# Engineering an antibody Fv against NADH-quinone oxidoreductase subunit C

A tyrosine on a β-strand marks one side of this site on subunit C of the *Ignisphaera* NADH-quinone oxidoreductase. Nearby runs a helix bearing charged, amide and aliphatic side chains. Every structure and binding effect described here is predicted by computation, and none is measured.

Target: MKPNRDVYIVEAKNIREIMKNLKNIYEDNLYLATIVGVDKIKENLFELNYFIHIVPLGKTIVIKTYIPRNEPKIDTILDIFPGSYEAEAEIYDLLGIEFIGNNYLRRGFFVPADVVSQNIYPLRKDAQV

Starting Fv: VH: QVQLQQSGPGLVKPSGTLSLTCAVSGASISGDYQWSWVRQSPGRGLEWIGGIFYGEPPTYSPSLKSRVTMSVDQPKNQFSLHLTSVTAADTAVYYCARLSKGLAYWGQGTLVTVSS VL: DIQLTQSPSSLSVSVGDRVTITCRASQAVINLLAWYQQKPGKAPKLLLYAASNLASGVPSRFSGSGSGTDFTLTISSLQPEDFATYYCQHYLTLPFFGGGTKVEIK

A model of the two together, with the target as the first chain:
């Protein structure tokens, strides 16, 4: 079965513009389904995949971007898609990617206190868990 | 009801700076729309220069980003284009526009000629 | 970046003809594609957005279709006022234009 998804690779610096353009076209007829982070340690990158469902098209698209692993920061989309809070918090807890402008992120949302106290990001390929 | 009115000089000397302003009426510049500049020369069709959402950094065409700046003046309900180090290749009609469901609103156009 | 290739670059047609113009994207896109009409000395006018939605005030003889990489603009019966240049534009990423298609009288 073919995936019912189109994938668009974009520059991380443009993530907010892209999300705002989508929201202007479809308004309330789309939603962020999730964000999936992947540690591409061999490429020294993190990969971020934003899954967006577009109701009038009956279609989920993937906005894919890459950020440097040694500078793991990207602008938040919380103010554009409020449902992104849990996904951004999960990725922060598990991979240590900062979502700039999301000042409500705190570690310990998805990981135990002892993992947080050891400064471990469990989904990193070099994590000691 | 939304109207975009352009202003700025139509003649710029080589190596100088092209400066244009777009005044917005019938809508607020702080609305969540991309405010854009587009140009057109006889040999190149329509060329997107850049866009800005209020409160965000601008996004520029890669071919121009080293020479272009855009800004918003919210109290005046205006946005502006500055293109530095101009040459004859920058001679074009310049348009401001608003991107939402496509570029539905356009300024009247300003022919800018780069000539000594 | 997504490049757009329009074809043909020009065509000669008669009033009443069915006209089809294509826009091909360098990679698959969603339906964030617009079509514009431009007459000499005028700003472009939005015809279609999101591939197939008519902009306000645009006659129903204009229609748009397409998916993936290939999009079309169709004029079902060309009118005298439809002689113009037509541009496509993709606006998911950087909103570049296609090269244009000039529709002129035969």

Residues are numbered sequentially along each chain, without an antibody numbering scheme. Each variant is built on, and compared with, the working design, which is the best so far.

1. Heavy-chain Leu99, which grazes target Asn21 and Asn24, changes to Ile, and light-chain Leu92, which rests against target Tyr8 and Leu22, changes to Arg. Together the mutations are predicted to hurt binding badly. Ile99 makes no lasting contact, while Arg92 hydrogen-bonds to the target Ile9 backbone and lies against Val10 and Ile18. Heavy-chain Gln34 loses its hydrogen bond to target Glu17. A charge among nonpolar residues may be costly, though neither mutation is tested alone.

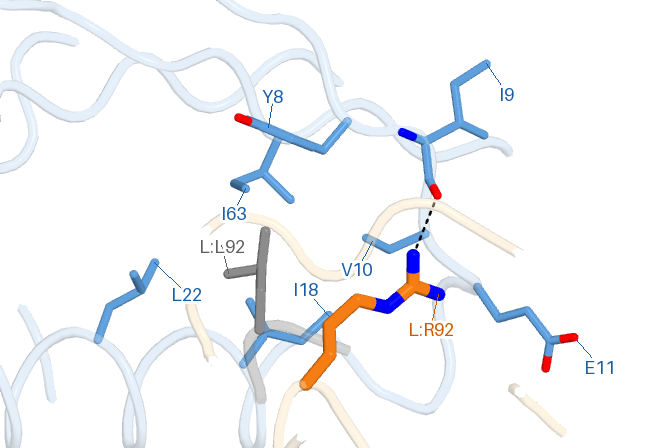
Light-chain Leu92 to Arg near target Tyr8, Ile9, Val10 and Ile18, with the old side chain gray, the new one orange and the target blue. Throughout, dashed lines are the polar contacts of just the one model drawn; the text counts only contacts that most of the models share.

2. The mutation is heavy-chain Glu56 to Tyr, in CDR-H2, where the glutamate forms salt bridges with target Arg16 and Lys20. Computationally, this variant binds far less favorably than the working design. It cannot be placed reliably on the target, probably because a neutral ring cannot replace the charge pairing.

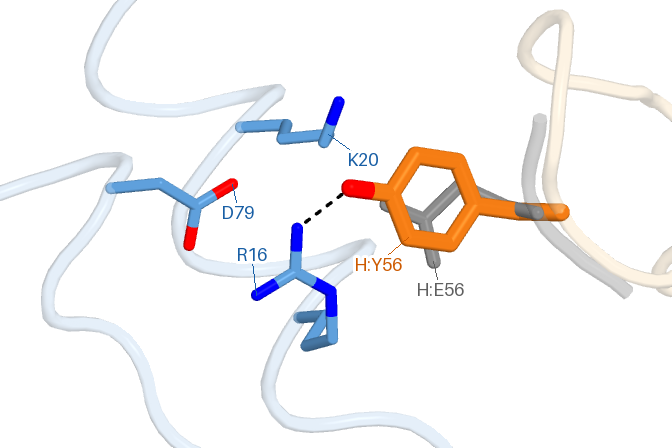
Heavy-chain Glu56 to Tyr, with target Arg16, Lys20 and Asp79.

3. Light-chain Ile30, touching target Tyr8 and Ile61, changes to Val, and light-chain Leu94, brushing target Asn14, changes to Pro. Predicted affinity holds steady. Val30 keeps both contacts and adds a backbone hydrogen bond to Tyr8, while Pro94 has no regular partner. The smaller residue apparently preserves the packing that matters.

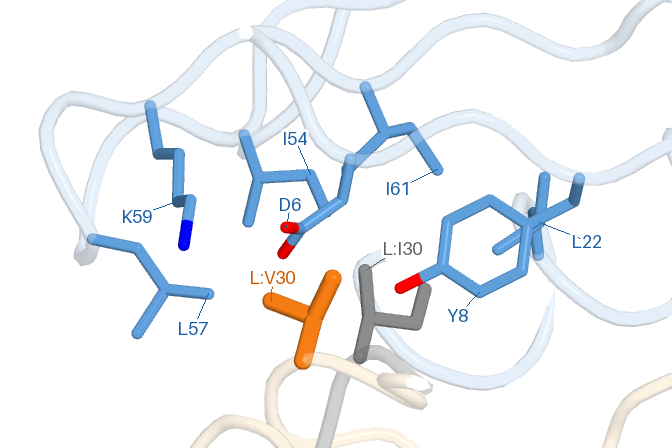
Light-chain Ile30 to Val, with target Tyr8, Leu57 and Ile61.

4. Heavy-chain Lys101 to Ser alters a CDR-H3 residue that lies against target Ile25 and forms a salt bridge with Glu27. The Fv is now expected to bind much less readily. No dependable complex emerges. Serine lacks both the charge and the long hydrocarbon stem of lysine, and either could matter.

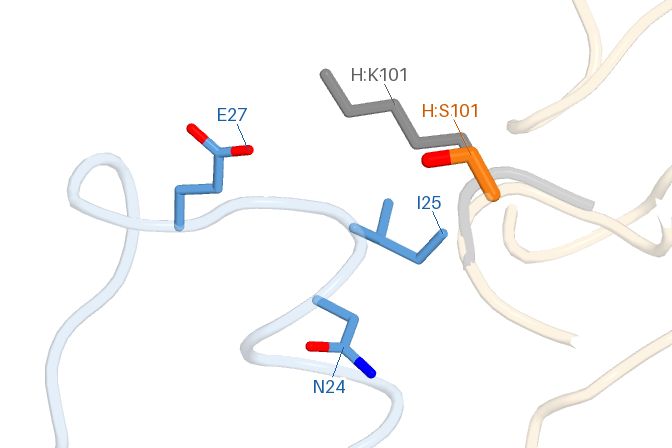
Heavy-chain Lys101 to Ser, with target Asn24, Ile25 and Glu27.

5. This variant combines heavy-chain Asp32 to Ile, heavy-chain Glu56 to Pro and light-chain Asn31 to Ser. Asp32 pairs with target Lys20, Glu56 pairs with Arg16 and Lys20, and Asn31 skims Tyr26 and Leu57. The combination sharply decreases predicted affinity. The binding geometry becomes uncertain, and the removal of both acidic partners of Lys20 is a plausible cause.

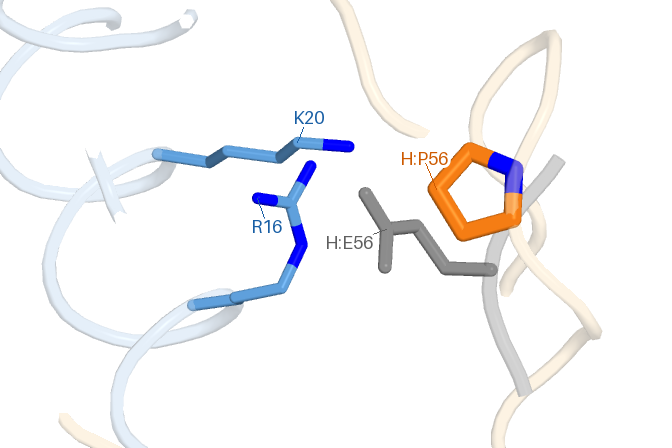
Heavy-chain Glu56 to Pro, with target Arg16 and Lys20.

6. Heavy-chain Phe53 to Tyr adds a hydroxyl to a ring that lies over target Glu17 and Lys20. The computed result is parity with the working design. Tyr53 retains that packing and hydrogen-bonds to target Asn21 and Asn24. Such bonds may only repay the cost of removing water from the polar groups.

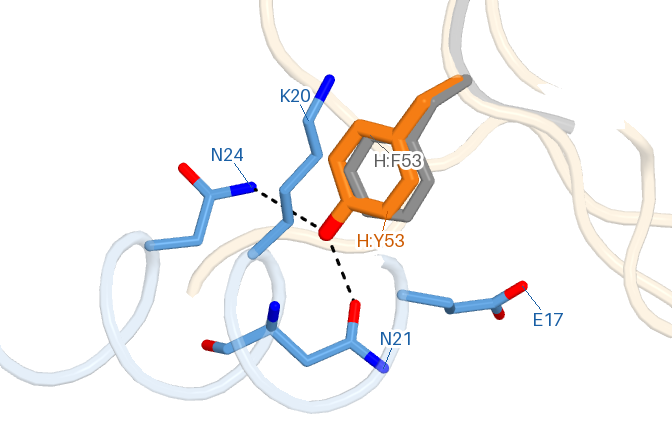
Heavy-chain Phe53 to Tyr, with target Glu17, Lys20, Asn21 and Asn24.

7. Light-chain Thr93, in faint contact with target Val10 and Ile18, changes to Ser. The mutation is predicted neither to help nor to hurt binding. Ser93 only brushes target Asn14, Glu17 and Ile18, so the lost methyl group probably contributes little.

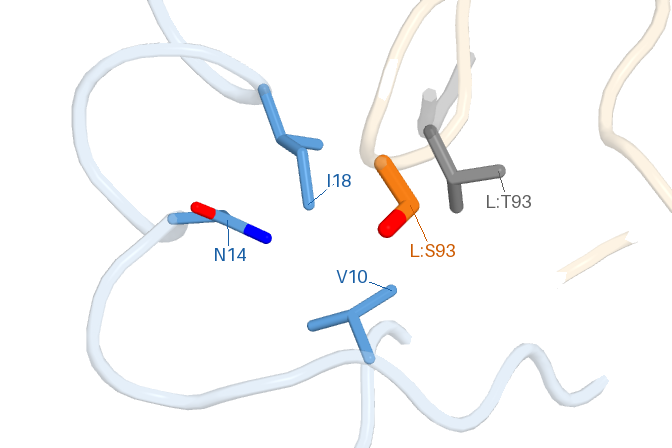
Light-chain Thr93 to Ser, with target Val10, Asn14 and Ile18.

8. Heavy-chain Leu99 to Ala shortens the side chain that grazes target Asn21 and Asn24. In the model, this variant binds comparably to the working design. Ala99 still just reaches Asn24, and the bulk of leucine appears dispensable.

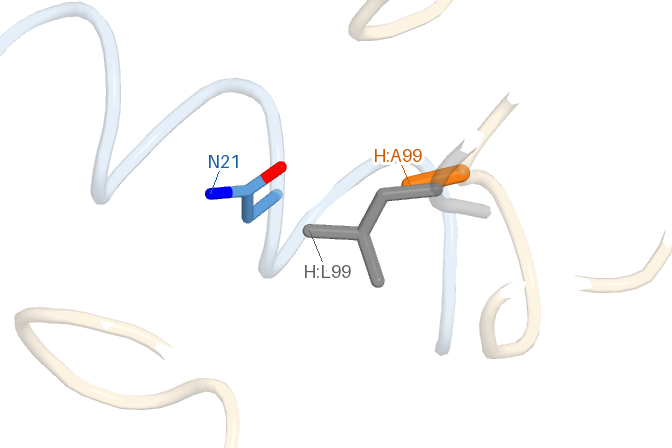
Heavy-chain Leu99 to Ala, with target Asn21.

9. Heavy-chain Phe53 to Ile and Glu56 to Gln accompany light-chain Leu32 to Ser. Phe53 covers target Glu17 and Lys20, Glu56 pairs with Arg16 and Lys20, and Leu32 nestles against Leu22, Ile25 and Tyr26. Predicted affinity drops steeply. No trustworthy arrangement is found for the complex. A ring, a charge and a hydrophobic contact disappear at once, so their shares cannot be separated.

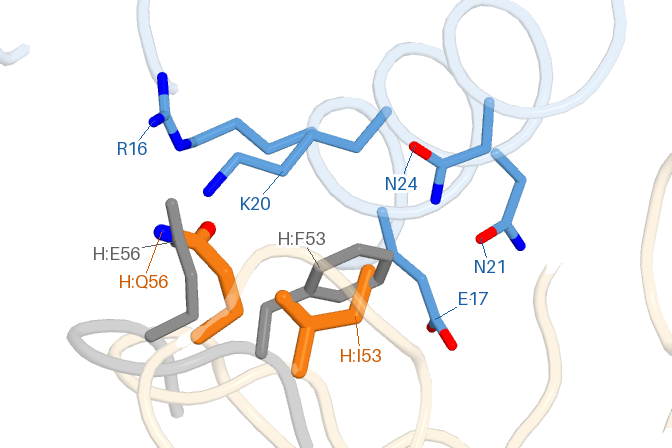
Heavy-chain Phe53 to Ile and Glu56 to Gln, with target Arg16, Glu17 and Lys20.

10. Heavy-chain Leu99 to Ile and Lys101 to Ser are joined by light-chain Pro95 to Gly. Leu99 grazes target Asn21 and Asn24, Lys101 engages Ile25 and Glu27, and Pro95 has no stable contact. The Fv is expected to bind less readily. Ser101 touches Ile25 and hydrogen-bonds to its backbone, but the Glu27 salt bridge is gone, which likely matters. Ile99 and Gly95 stay clear of the target, and the contacts do not explain why the loss is milder than with Ser101 alone.

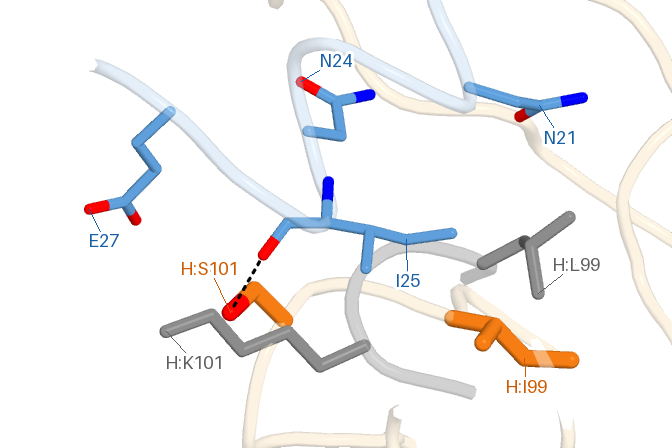
Heavy-chain Lys101 to Ser and Leu99 to Ile, with target Asn21, Asn24, Ile25 and Glu27.

11. Heavy-chain Leu99 to Tyr puts a large ring in place of the light contact with target Asn21 and Asn24. The change leaves computed affinity essentially unaltered. Tyr99 settles against target Asn21 and Ile25. Since alanine performs similarly, size seems to count for little here.

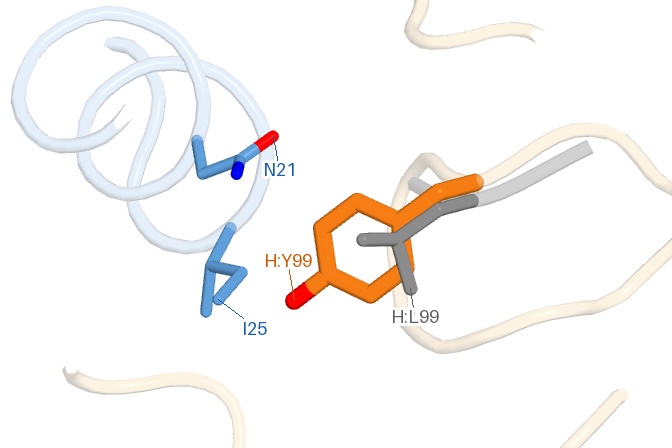
Heavy-chain Leu99 to Tyr, with target Asn21 and Ile25.

12. Heavy-chain Leu99, beside target Asn21 and Asn24, changes to Glu, and heavy-chain Lys101, the partner of target Ile25 and Glu27, changes to Arg. The predicted result is a large loss relative to the working design. The Fv finds no well-defined position. Arginine keeps the positive charge, so either its different shape or the new acid at 99 may be responsible.

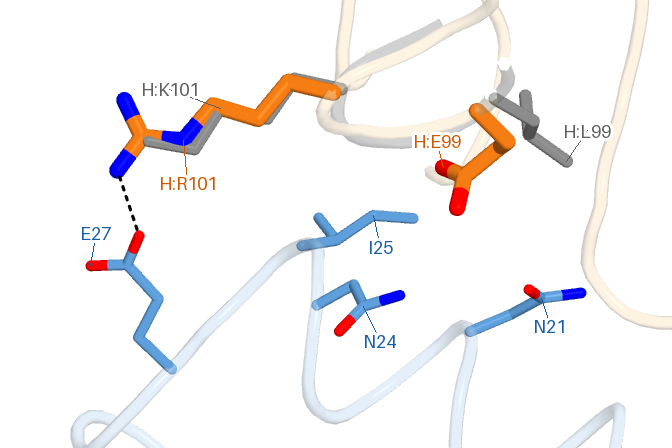
Heavy-chain Lys101 to Arg and Leu99 to Glu, with target Asn21, Asn24, Ile25 and Glu27.

13. Heavy-chain Gln34, hydrogen-bonded to target Glu17, changes to Asn, and light-chain Val29, just reaching target Tyr8, changes to Ile. The pair is predicted to help binding, and this variant becomes the working design. Asn34 bonds to both Glu17 and Asn21. Ile29 remains marginal, but light-chain Gln27 now touches Tyr8 and hydrogen-bonds to the target Val7 backbone. The gain could come from either chain.

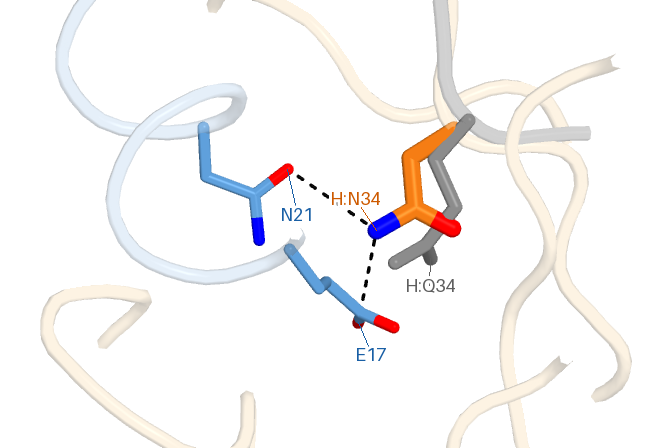
Heavy-chain Gln34 to Asn, with target Glu17 and Asn21.

14. Light-chain Ile30 to Phe enlarges a CDR-L1 residue that now touches target Leu57 and Ile61. Computationally, the variant binds more favorably than the working design and replaces it. The ring contacts target Tyr8, Leu22, Ile54, Leu57 and Ile61, and probably fills this hydrophobic patch better than isoleucine or valine. Light-chain Ala28 also meets Tyr8, and Gln27 bonds to the target Ile9 backbone. The gain comes even though heavy-chain Asn34 loses its hydrogen bonds.

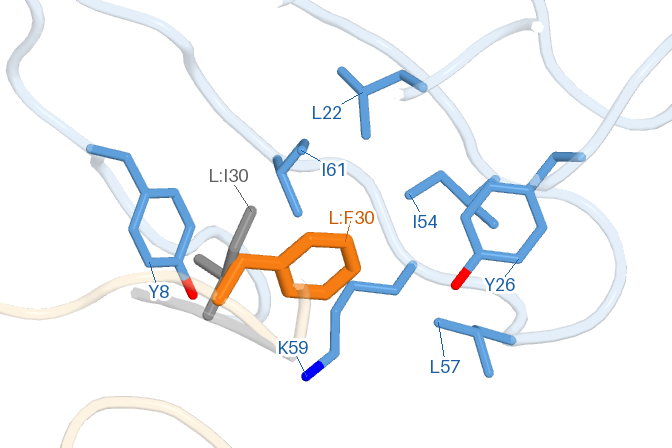
Light-chain Ile30 to Phe, with the old binder laid onto the new pose, near target Tyr8, Leu22, Ile54, Leu57 and Ile61.

15. Heavy-chain Tyr33 to Asn and Phe53 to Tyr are combined with light-chain Thr93 to Gly. Tyr33 leans on target Asn24, Phe53 on Glu17 and Lys20, and Thr93 on Val10 and Ile18. Predicted affinity goes up, and all three mutations enter the working design. Asn33 hydrogen-bonds to Asn24, Tyr53 adds bonds to Asn21, and Gly93 makes only slight contact. Heavy-chain Thr59 gains a bond to target Glu17, while heavy-chain Asp32 loses its salt bridge to Lys20. Better polar pairing along the helix may explain the gain, but Tyr53 alone made no difference earlier, so no single mutation earns the credit.

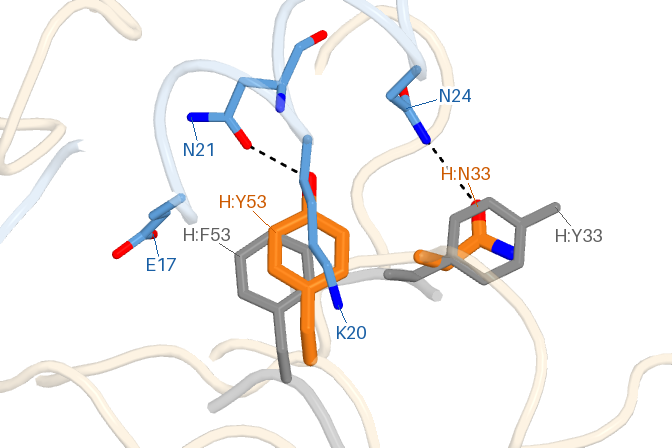
Heavy-chain Phe53 to Tyr and Tyr33 to Asn, with target Glu17, Lys20, Asn21 and Asn24.

16. Light-chain Tyr91, which lies against target Asn21 and bonds to it through the backbone, changes to Asn. The Fv is expected to bind as before, and the working design keeps Tyr91. Asn91 preserves both interactions, suggesting that the ring is unnecessary, although heavy-chain Asn33 loses its bond to target Asn24.

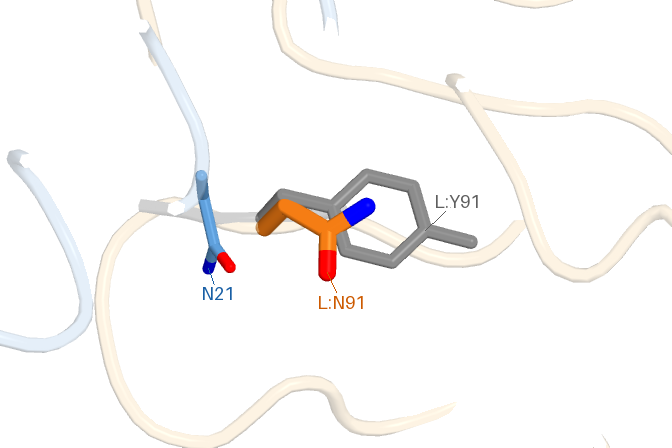
Light-chain Tyr91 to Asn, with target Asn21.

17. Heavy-chain Leu99, now touching target Asn24 and bonding to it through the backbone, changes to Gln. Light-chain Phe30, set against target Tyr8, Ile54, Leu57 and Ile61, changes to Trp. The pair decreases predicted affinity. Trp30 extends its contacts to target Leu22 and Tyr26, and Gln99 bonds to Asn21, but heavy-chain residues 33 and 99 both lose their bonds to Asn24. The larger ring may displace the Fv, or glutamine may disturb the polar network.

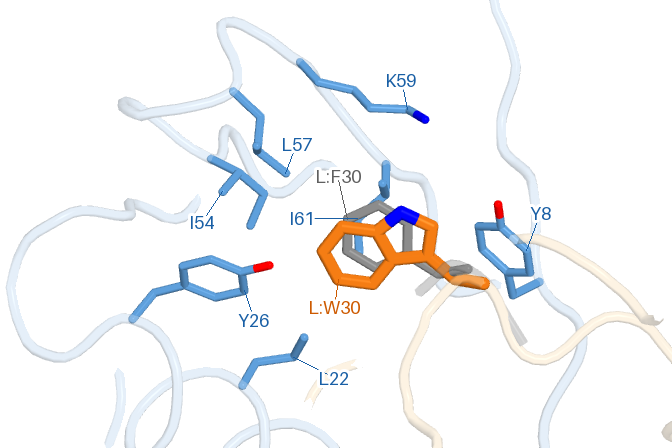
Light-chain Phe30 to Trp, with target Tyr8, Leu22, Tyr26, Ile54, Leu57 and Ile61.

The best design overall is variant 15, which has a confidently modelled interface and is predicted to bind far better than the starting Fv. It carries heavy-chain Asn33, Asn34 and Tyr53 and light-chain Ile29, Phe30 and Gly93.

Final Fv: VH: QVQLQQSGPGLVKPSGTLSLTCAVSGASISGDNNWSWVRQSPGRGLEWIGGIYYGEPPTYSPSLKSRVTMSVDQPKNQFSLHLTSVTAADTAVYYCARLSKGLAYWGQGTLVTVSS VL: DIQLTQSPSSLSVSVGDRVTITCRASQAIFNLLAWYQQKPGKAPKLLLYAASNLASGVPSRFSGSGSGTDFTLTISSLQPEDFATYYCQHYLGLPFFGGGTKVEIK

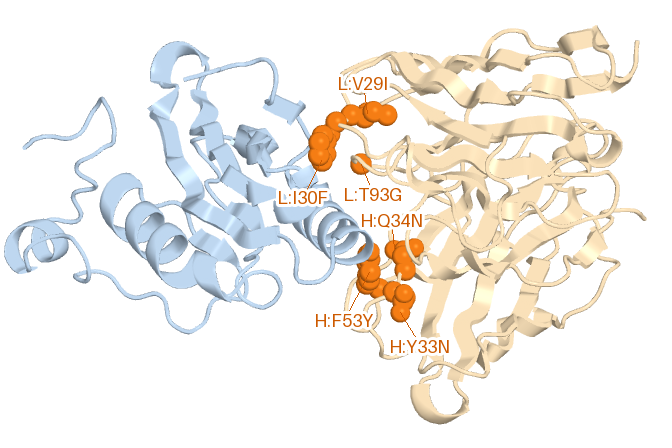
The final complex, with the target pale blue, the binder pale orange and side chains that differ from the start shown as orange spheres.

The predictions favor a binder that combines hydrophobic packing with complementary charges. Target Tyr8, Ile54, Leu57 and Ile61 are best served by phenylalanine at light-chain 30, with leucines at light-chain 32 and 92 covering the neighboring nonpolar surface. Heavy-chain 56 calls for glutamate opposite target Arg16 and Lys20, and heavy-chain 101 for lysine opposite Ile25 and Glu27. Between these charges, target Glu17, Asn21 and Asn24 suit neutral hydrogen-bonding partners such as heavy-chain Thr59, Tyr53 and Asn33. Heavy-chain 99 and light-chain 91 and 93 tolerate some substitution.

The clearest thing to avoid is replacing heavy-chain Glu56 or Lys101, since every variant that does so has lower predicted affinity. Arginine at light-chain 92 and tryptophan at light-chain 30 also warrant caution, though each is tested only alongside another mutation.